# Substitutions in a minibinder against Group-specific protein

This site on Group-specific protein mixes acidic side chains with exposed aromatic rings. A binder, here an 87-residue minibinder, must cover the rings while compensating polar groups for the water they lose. All structures and binding outcomes here are computed, not measured.

Target: MITVDNYIDSIKANLEKHSDLLVGNLKNITTYNYFSEIDLLDFTAFIEPTNFEISIRMFSMDREANEVFYEGNDTTVFAGSVDVISDVTYYQLIDNSLDDFLDNFYEENYPAIYELEQKAFTDWFGQCWKKSGGDILSLPSFFVFHDDTKSYELKNNQWIDDEEKWS

Starting binder: MPKFNFTEEEIEKLRELFKEFVEAVESGASEKEIAKALAKVLNNVPGSSKGEKRRRREPLWVLQRAYELGSDIDRLRARFEELIDEP

Backbone model:
Amino acid sequence: MITVDNYIDSIKANLEKHSDLLVGNLKNITTYNYFSEIDLLDFTAFIEPTNFEISIRMFSMDREANEVFYEGNDTTVFAGSVDVISDVTYYQLIDNSLDDFLDNFYEENYPAIYELEQKAFTDWFGQCWKKSGGDILSLPSFFVFHDDTKSYELKNNQWIDDEEKWS
Amino acid sequence: MPKFNFTEEEIEKLRELFKEFVEAVESGASEKEIAKALAKVLNNVPGSSKGEKRRRREPLWVLQRAYELGSDIDRLRARFEELIDEP
């Protein structure tokens, strides 16, 4: 029988299977030669809840909330964006159809289940970020869900209003 | 229906930039040039604040991801028009 606790525990276990990949990719990202016009890094998580998949893309941003691009010829300079992980499965249905899961379990436990999911993804990413050496980067760096009004400040381990990160 | 609430001027600008992106794809431009053209679309998504600007552009990033996963340009164009014309 599915419960909120065993659902969240399953998510955590599945994410852990991908921790080495995430750490390795983040470690590589920390070595980039960032273009001087970049003001912050935005790690945006895209959740596909019908497939139970998470993808994370890093965007190099300026303080005007524009993605930054480098148009020069130095191939060692980084700007733009890059996938960090793609289509990582965080849960597998066992005994339920997707409709039954959504209508009879997830919706009945919303919004608490959603908050617990966000915490699981955020804690996982934050731990991998620290293992990768991400805190060495001077660029302010954030983890954010694609539709959220709050951003997780990776150095300070706190959620802030998304509007605050641009100043 | 509080979709994006773009003004007609904003929609026209976004359509012009999207047309440039489509032209880059259809002319066989490099992946770097195609990504830059799409990013110009994304950077011109307006908002009343910087946070709103970021949130409004992220649905358009879904279009970029669909393209990267092999969606053809006609499907991507249809998705773009749905997103900017939603009332």
């Amino acid at each position: 029988m599915i419960t909120v606790d065993n659902y969240i525990d399953s998510i955590k276990a599945n994410l852990e299977k991908h921790s080495d990949l995430l750490v390795g990719n983040l470690k590589n990202i920390t070595t980039y030669n960032y273009f001087s016009e970049i003001d912050l890094l935005d790690f945006t998580a895209f959740i596909e809840p019908t497939n139970f998949e998470i993808s994370i893309r890093m965007f190099s941003m300026d303080r005007e909330a524009n993605e930054v691009f480098y148009e020069g010829n130095d191939t060692t300079v980084f700007a733009g964006s890059v996938d960090v992980i793609s289509d990582v499965t965080y849960y597998q249905l066992i005994d339920n159809s997707l409709d039954d899961f959504l209508d009879n379990f997830y919706e009945e436990n919303y919004p608490a289940i959603y908050e617990l999911e966000q915490k699981a993804f955020t804690d996982w990413f934050g731990q991998c970020w620290k293992k990768s050496g991400g805190d060495i980067l001077s660029l302010p760096s954030f983890f954010v869900f694609h539709d959220d009004t709050k951003s997780y400040e990776l150095k300070n381990n706190q959620w802030i209003d998304d509007e605050e990160k641009w100043s | 229906m509080p979709k994006f609430n773009f003004t007609e001027e904003e929609i026209e600008k976004l359509r012009e930039l999207f047309k440039e992106f489509v032209e880059a794809v259809e002319s066989g431009a490099s992946e770097k040039e195609i990504a830059k053209a799409l990013a110009k679309v994304l950077n011109n998504v307006p908002g009343s604040s910087k946070g709103e600007k970021r949130r409004r552009r992220e649905p358009l990033w879904v279009l970029q991801r669909a393209y990267e996963l092999g969606s053809d340009i006609d499907r991507l164009r249809a998705r773009f028009e749905e997103l900017i014309d939603e009332p």

Each trial modifies the incumbent, the best design so far.

## Trial 1: N43->Q + E52->S + K53->D

Binder N43 and K53 hydrogen-bond to the target's E64–E67 loop, while binder E52 grazes target E163. What happens when all three change?

Prediction: The variant ranks far worse, with no reliable pose. Aspartate may repel the acidic loop, though its effect is not isolated.

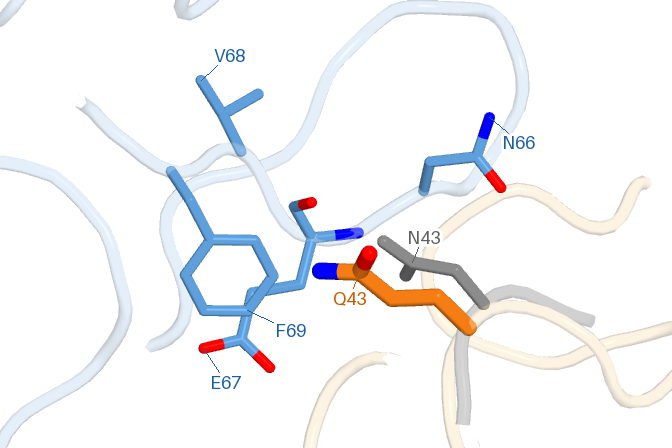
N43->Q overlaid on the earlier pose near target N66 and E67, with the old side chain gray, the new orange and target residues blue. Throughout, dashed lines are the polar contacts of just the one model drawn; the text follows the consensus of the predictions, so the two can differ.

## Trial 2: K53->E + R65->E

Binder K53 hydrogen-bonds to target E64 and N66; binder R65 pairs with target D83 and D87. What does reversing both charges do?

Prediction: It heavily underperforms in silico, and its placement is uncertain. Repulsion between acids is a plausible cause.

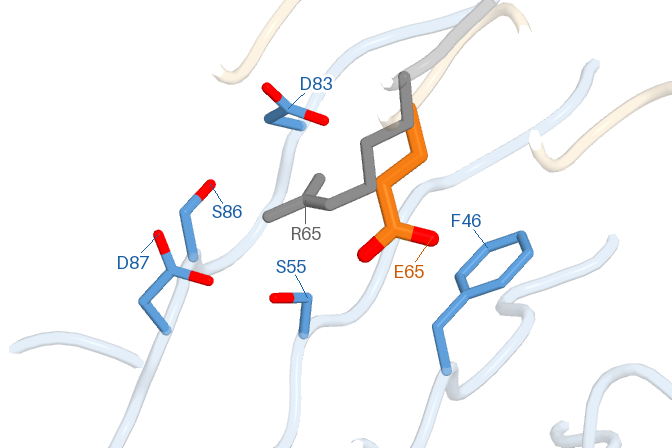
R65->E near target S55, D83 and D87.

## Trial 3: K32->Y + R57->L

Binder K32 brushes target Y70 and G72, and binder R57 forms a salt bridge with target E67. How do uncharged replacements fare?

Prediction: They rank far worse, without a dependable pose. Leucine cannot keep the salt bridge, which may contribute.

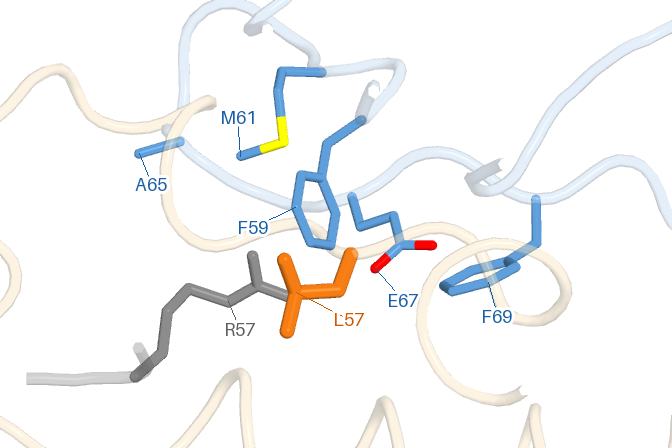
Binder R57->L overlaid on the earlier pose near target F59, M61 and E67.

## Trial 4: K36->R + N43->H

Binder K36 pairs with target E71, while binder N43 hydrogen-bonds to target E67's backbone. What follows from enlarging both?

Prediction: The pair ranks far worse and leaves the binding geometry unresolved. Histidine's ring might disturb the backbone bond.

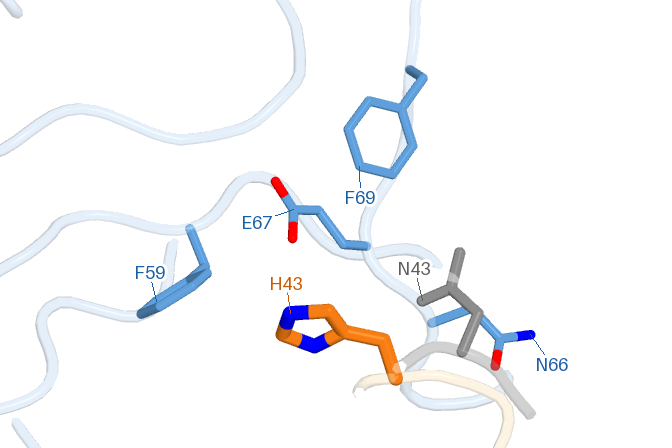
N43->H near target N66, E67 and F69.

## Trial 5: K50->R + K53->H

These binder lysines hydrogen-bond to the backbone of target R63 and E64, respectively. How do other hydrogen-bond donors compare?

Prediction: They underperform greatly in silico, with no trustworthy pose. The loop may require lysine's particular reach and shape.

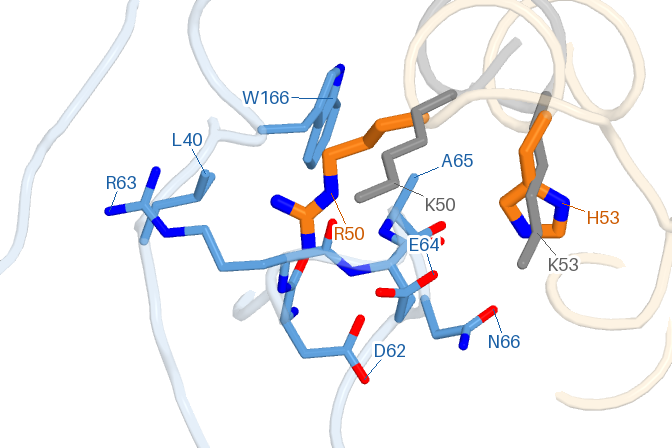
K50->R + K53->H overlaid on the earlier pose near target R63, E64 and N66.

## Trial 6: K53->L + E58->G

Binder K53 engages target E64–N66, and binder E58 rests against target H146. What does removing both charges do?

Prediction: The design ranks far worse and cannot be placed reliably. Leucine's side chain cannot hydrogen-bond, and glycine may loosen the helix.

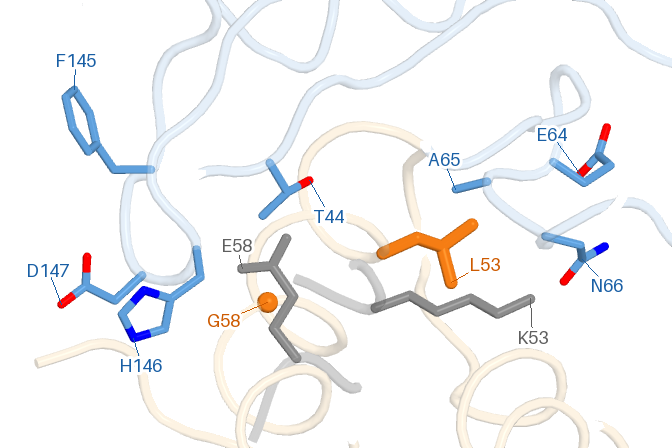
K53->L + E58->G near target E64, N66 and H146.

## Trial 7: K50->R + E58->N

Binder K50 pairs with target E64, and binder E58 touches target H146. How do these milder substitutions fare?

Prediction: They rank far worse, with an uncertain pose. K50->R recurs from trial 5, but neither trial isolates it.

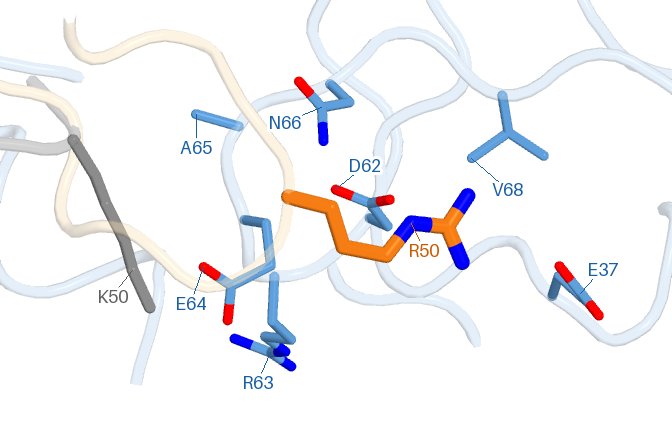
K50->R overlaid on the earlier pose near target R63 and E64.

## Trial 8: R54->K + E58->Q

Binder R54 contacts target D148, D162 and W166; binder E58 meets target H146. What happens with close chemical relatives?

Prediction: The variant underperforms in silico. No reliable pose emerges to explain why.

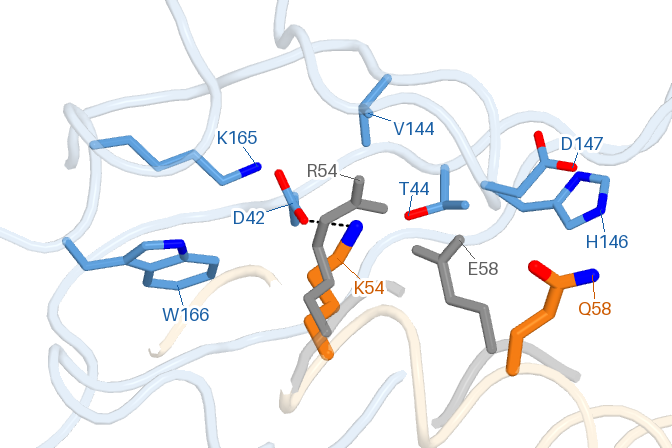
R54->K + E58->Q near target H146 and W166.

## Trial 9: K36->R + E58->S + W61->Y

Binder K36 and E58 contact target E71 and H146, while binder W61 covers target F46, R57 and F59. How does this combination, with its smaller ring, compare?

Prediction: It ranks far worse, offering no dependable contacts to interpret. The starting design remains the incumbent.

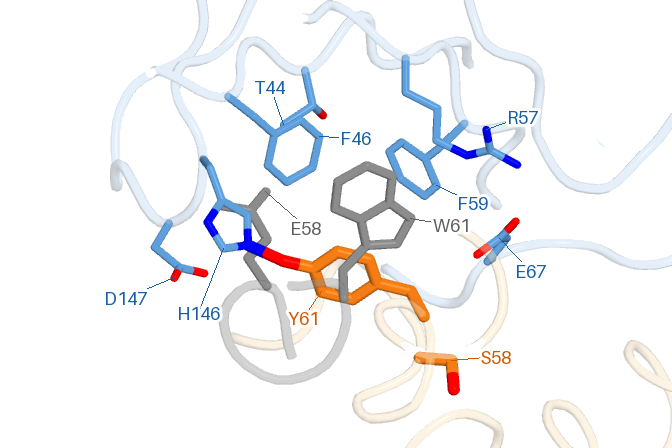
W61->Y + E58->S near target F46, F59 and H146.

## Trial 10: K36->R + W61->Y + V62->L

Binder K36 pairs with target E71, binder W61 covers the aromatic patch, and binder V62 has no stable partner. What happens when V62->L accompanies the other two?

Prediction: This design outperforms the incumbent in silico and replaces it. Binder R36 keeps the salt bridge and Y61 the patch, while binder E58 gains packing against target F46 and a hydrogen bond to target H146.

Binder L62 makes no lasting target contact, so any effect may be indirect. The contrast with trial 9 lies in adding this leucine, retaining binder E58, or both.

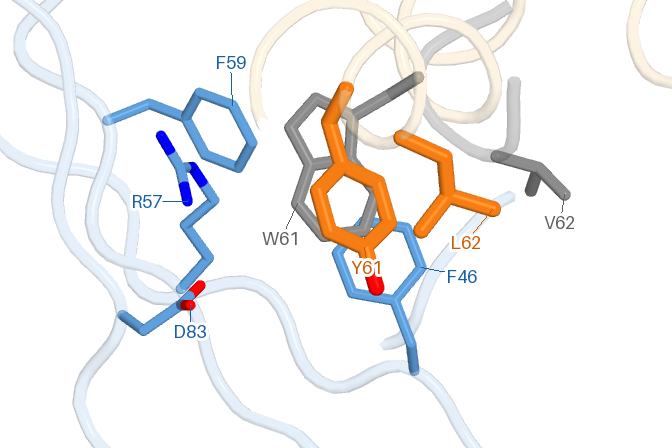
W61->Y + V62->L near target F46, R57 and F59.

## Trial 11: L38->R + L69->K

Neither binder leucine consistently touches the target. What does making both positive do?

Prediction: The variant ranks better and becomes the incumbent. Binder K69 only grazes target D87, and binder R38 approaches the like-charged target R57, so these contacts explain little. Added positive charge may suit the acidic surface overall. Binder R36 and A39 also gain packing against target F69 and E67, respectively.

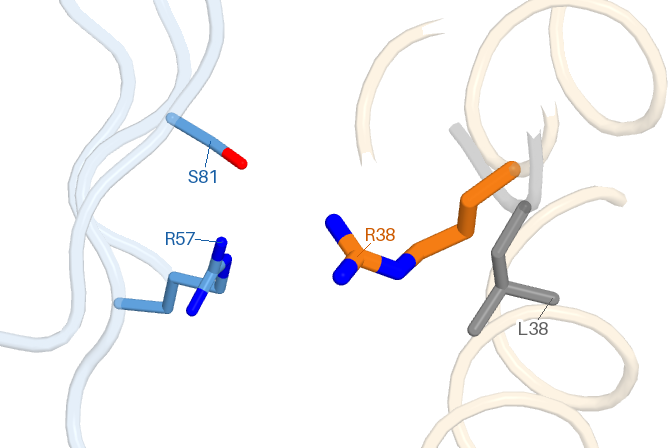
L38->R near target R57 and S81, with the old binder overlaid on the new pose.

## Trial 12: A35->E + Y61->Q

Binder A35 has no regular partner; binder Y61 lies against target F46, R57 and F59, hydrogen-bonding to the arginine. How do an acid and an amide fare?

Prediction: They rank far worse. Binder Q61 still touches both phenylalanines but loses target R57, and binder E35 sits near the acidic target E67. Losing the ring, adding repulsion or both could be responsible.

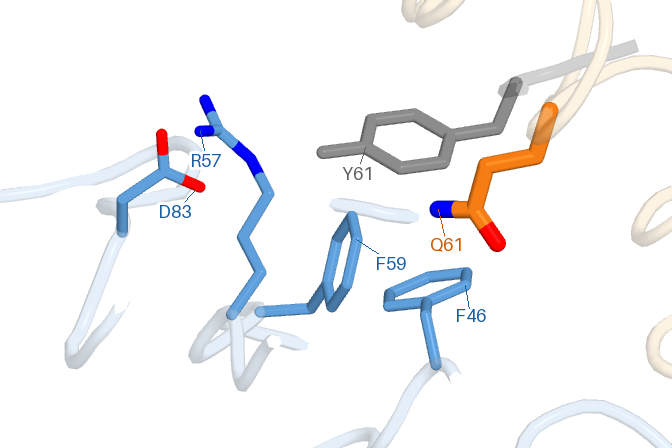
Y61->Q near target F46, R57 and F59.

## Trial 13: E58->S + P59->R

Binder E58 touches target F46, H146 and the D147 backbone, while binder P59 lacks a steady contact. What comes of changing these neighbors?

Prediction: The pair outperforms the incumbent in silico and is carried forward. Binder R59 forms a salt bridge with target D147, and binder S58 still meets target H146. Trading negative charge for positive probably suits this acidic loop, and removing proline may steady the helix.

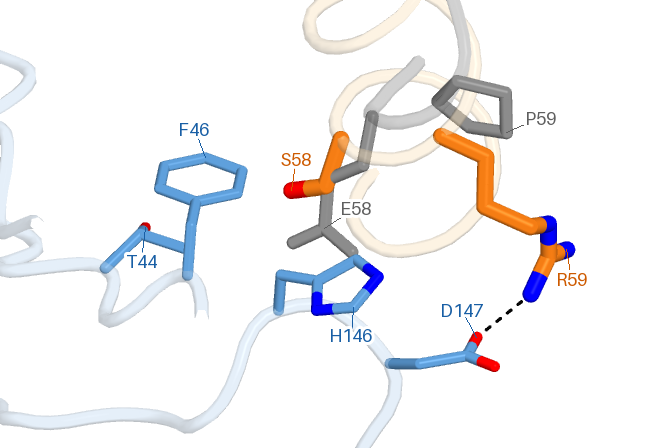
E58->S + P59->R near target H146 and D147.

## Trial 14: K32->E + A37->K

Neither binder position maintains a target contact. Does redistributing charge here matter?

Prediction: The ranking is essentially unchanged, and the incumbent stays. Neither new side chain engages the target, which probably explains the tie.

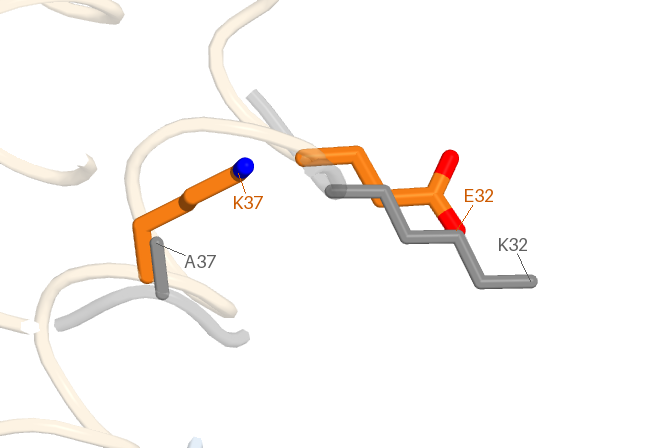
K32->E + A37->K, with no target residue close enough to draw.

## Trial 15: R36->K + K53->S + L62->F

Binder R36 touches target F69 and E71, binder K53 holds target E64–N66, and binder L62 meets target F46 and H146. What do two smaller side chains and one larger do?

Prediction: Together they underperform by a wide margin in silico. Binder K36 and F62 keep those partners, but S53 loses the loop, and binder R57 loses its bridge to target E67. The missing lysine at 53 is the likeliest cause, since every variant replacing it ranks far worse.

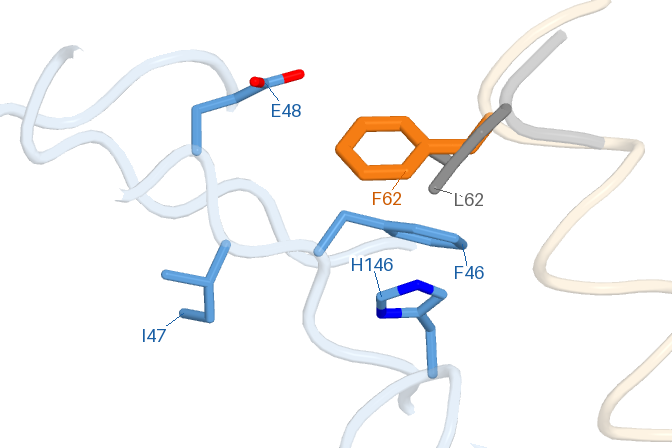
L62->F near target F46 and H146.

## Trial 16: K32->E + R54->N

Binder K32 has no steady partner, whereas binder R54 pairs with target D162 and bonds to the backbone of target H146 and D148. How do these replacements compare?

Prediction: The variant ranks about level and is not adopted. Binder N54 hydrogen-bonds to target D42 and still touches target W166. These contacts, with extra packing by neighbors, may offset the lost bonds.

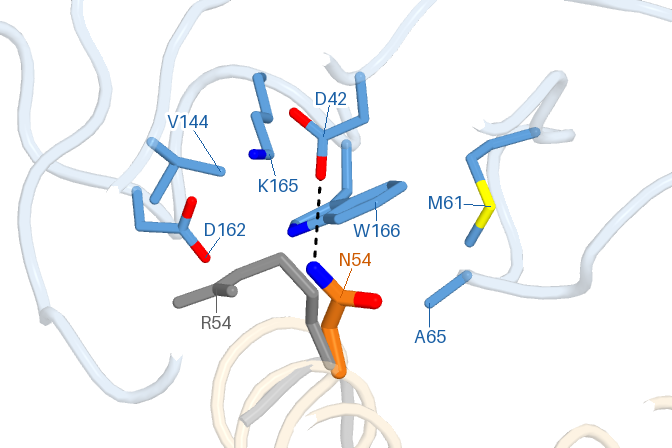
R54->N near target D42, D162 and W166.

## Trial 17: N43->Y + R55->T + S58->G

Binder N43 bonds to target E67's backbone, binder R55 pairs with target D162 and E163, and binder S58 touches target H146. What follows from replacing all three?

Prediction: The design ranks far worse, with no credible pose. Crowding by tyrosine, lost salt bridges and a more flexible helix are all possible causes.

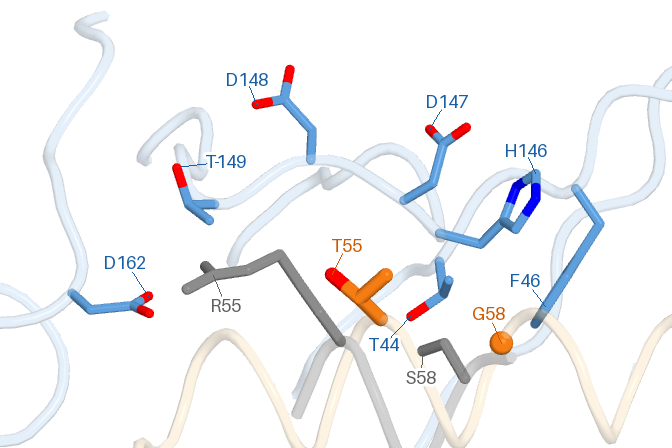
R55->T + S58->G near target H146, D147 and D162.

## The resulting design

The trial 13 design is the overall best and ranks far better than the start. It carries K36->R + L38->R + E58->S + P59->R + W61->Y + V62->L + L69->K, and its interface is predicted with confidence.

Final binder: MPKFNFTEEEIEKLRELFKEFVEAVESGASEKEIARARAKVLNNVPGSSKGEKRRRRSRLYLLQRAYEKGSDIDRLRARFEELIDEP

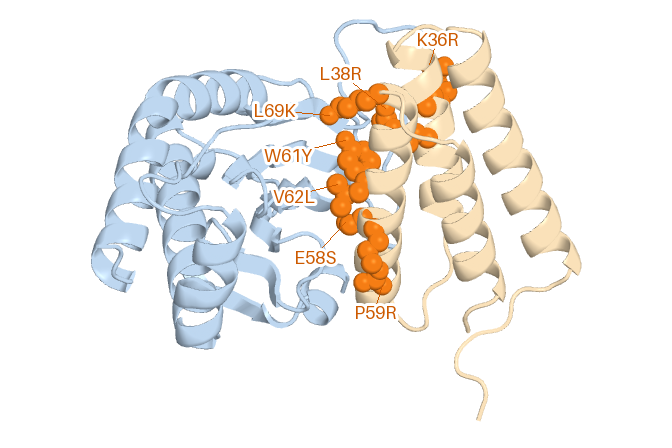
The whole complex, with the target pale blue, the binder pale orange and substituted side chains as orange spheres.

## What this target wants

The predictions favor positive side chains facing the target's acids: binder R36 at target E71, R55 at target D162 and E163, R57 at target E67, R59 at target D147 and R65 at target D83. They also favor keeping binder N43, K50 and K53, which hydrogen-bond to the backbone of the target's R63–E67 loop.

Over the target's aromatic patch, the favored binder has tyrosine at 61 beside leucine at 62. Binder position 54 can accommodate asparagine, and 58 accepts serine alongside R59.

The predictions argue against acids facing acids, losing the ring at binder position 61, and glycine at 58. Because substitutions come in groups, each preference remains an inference.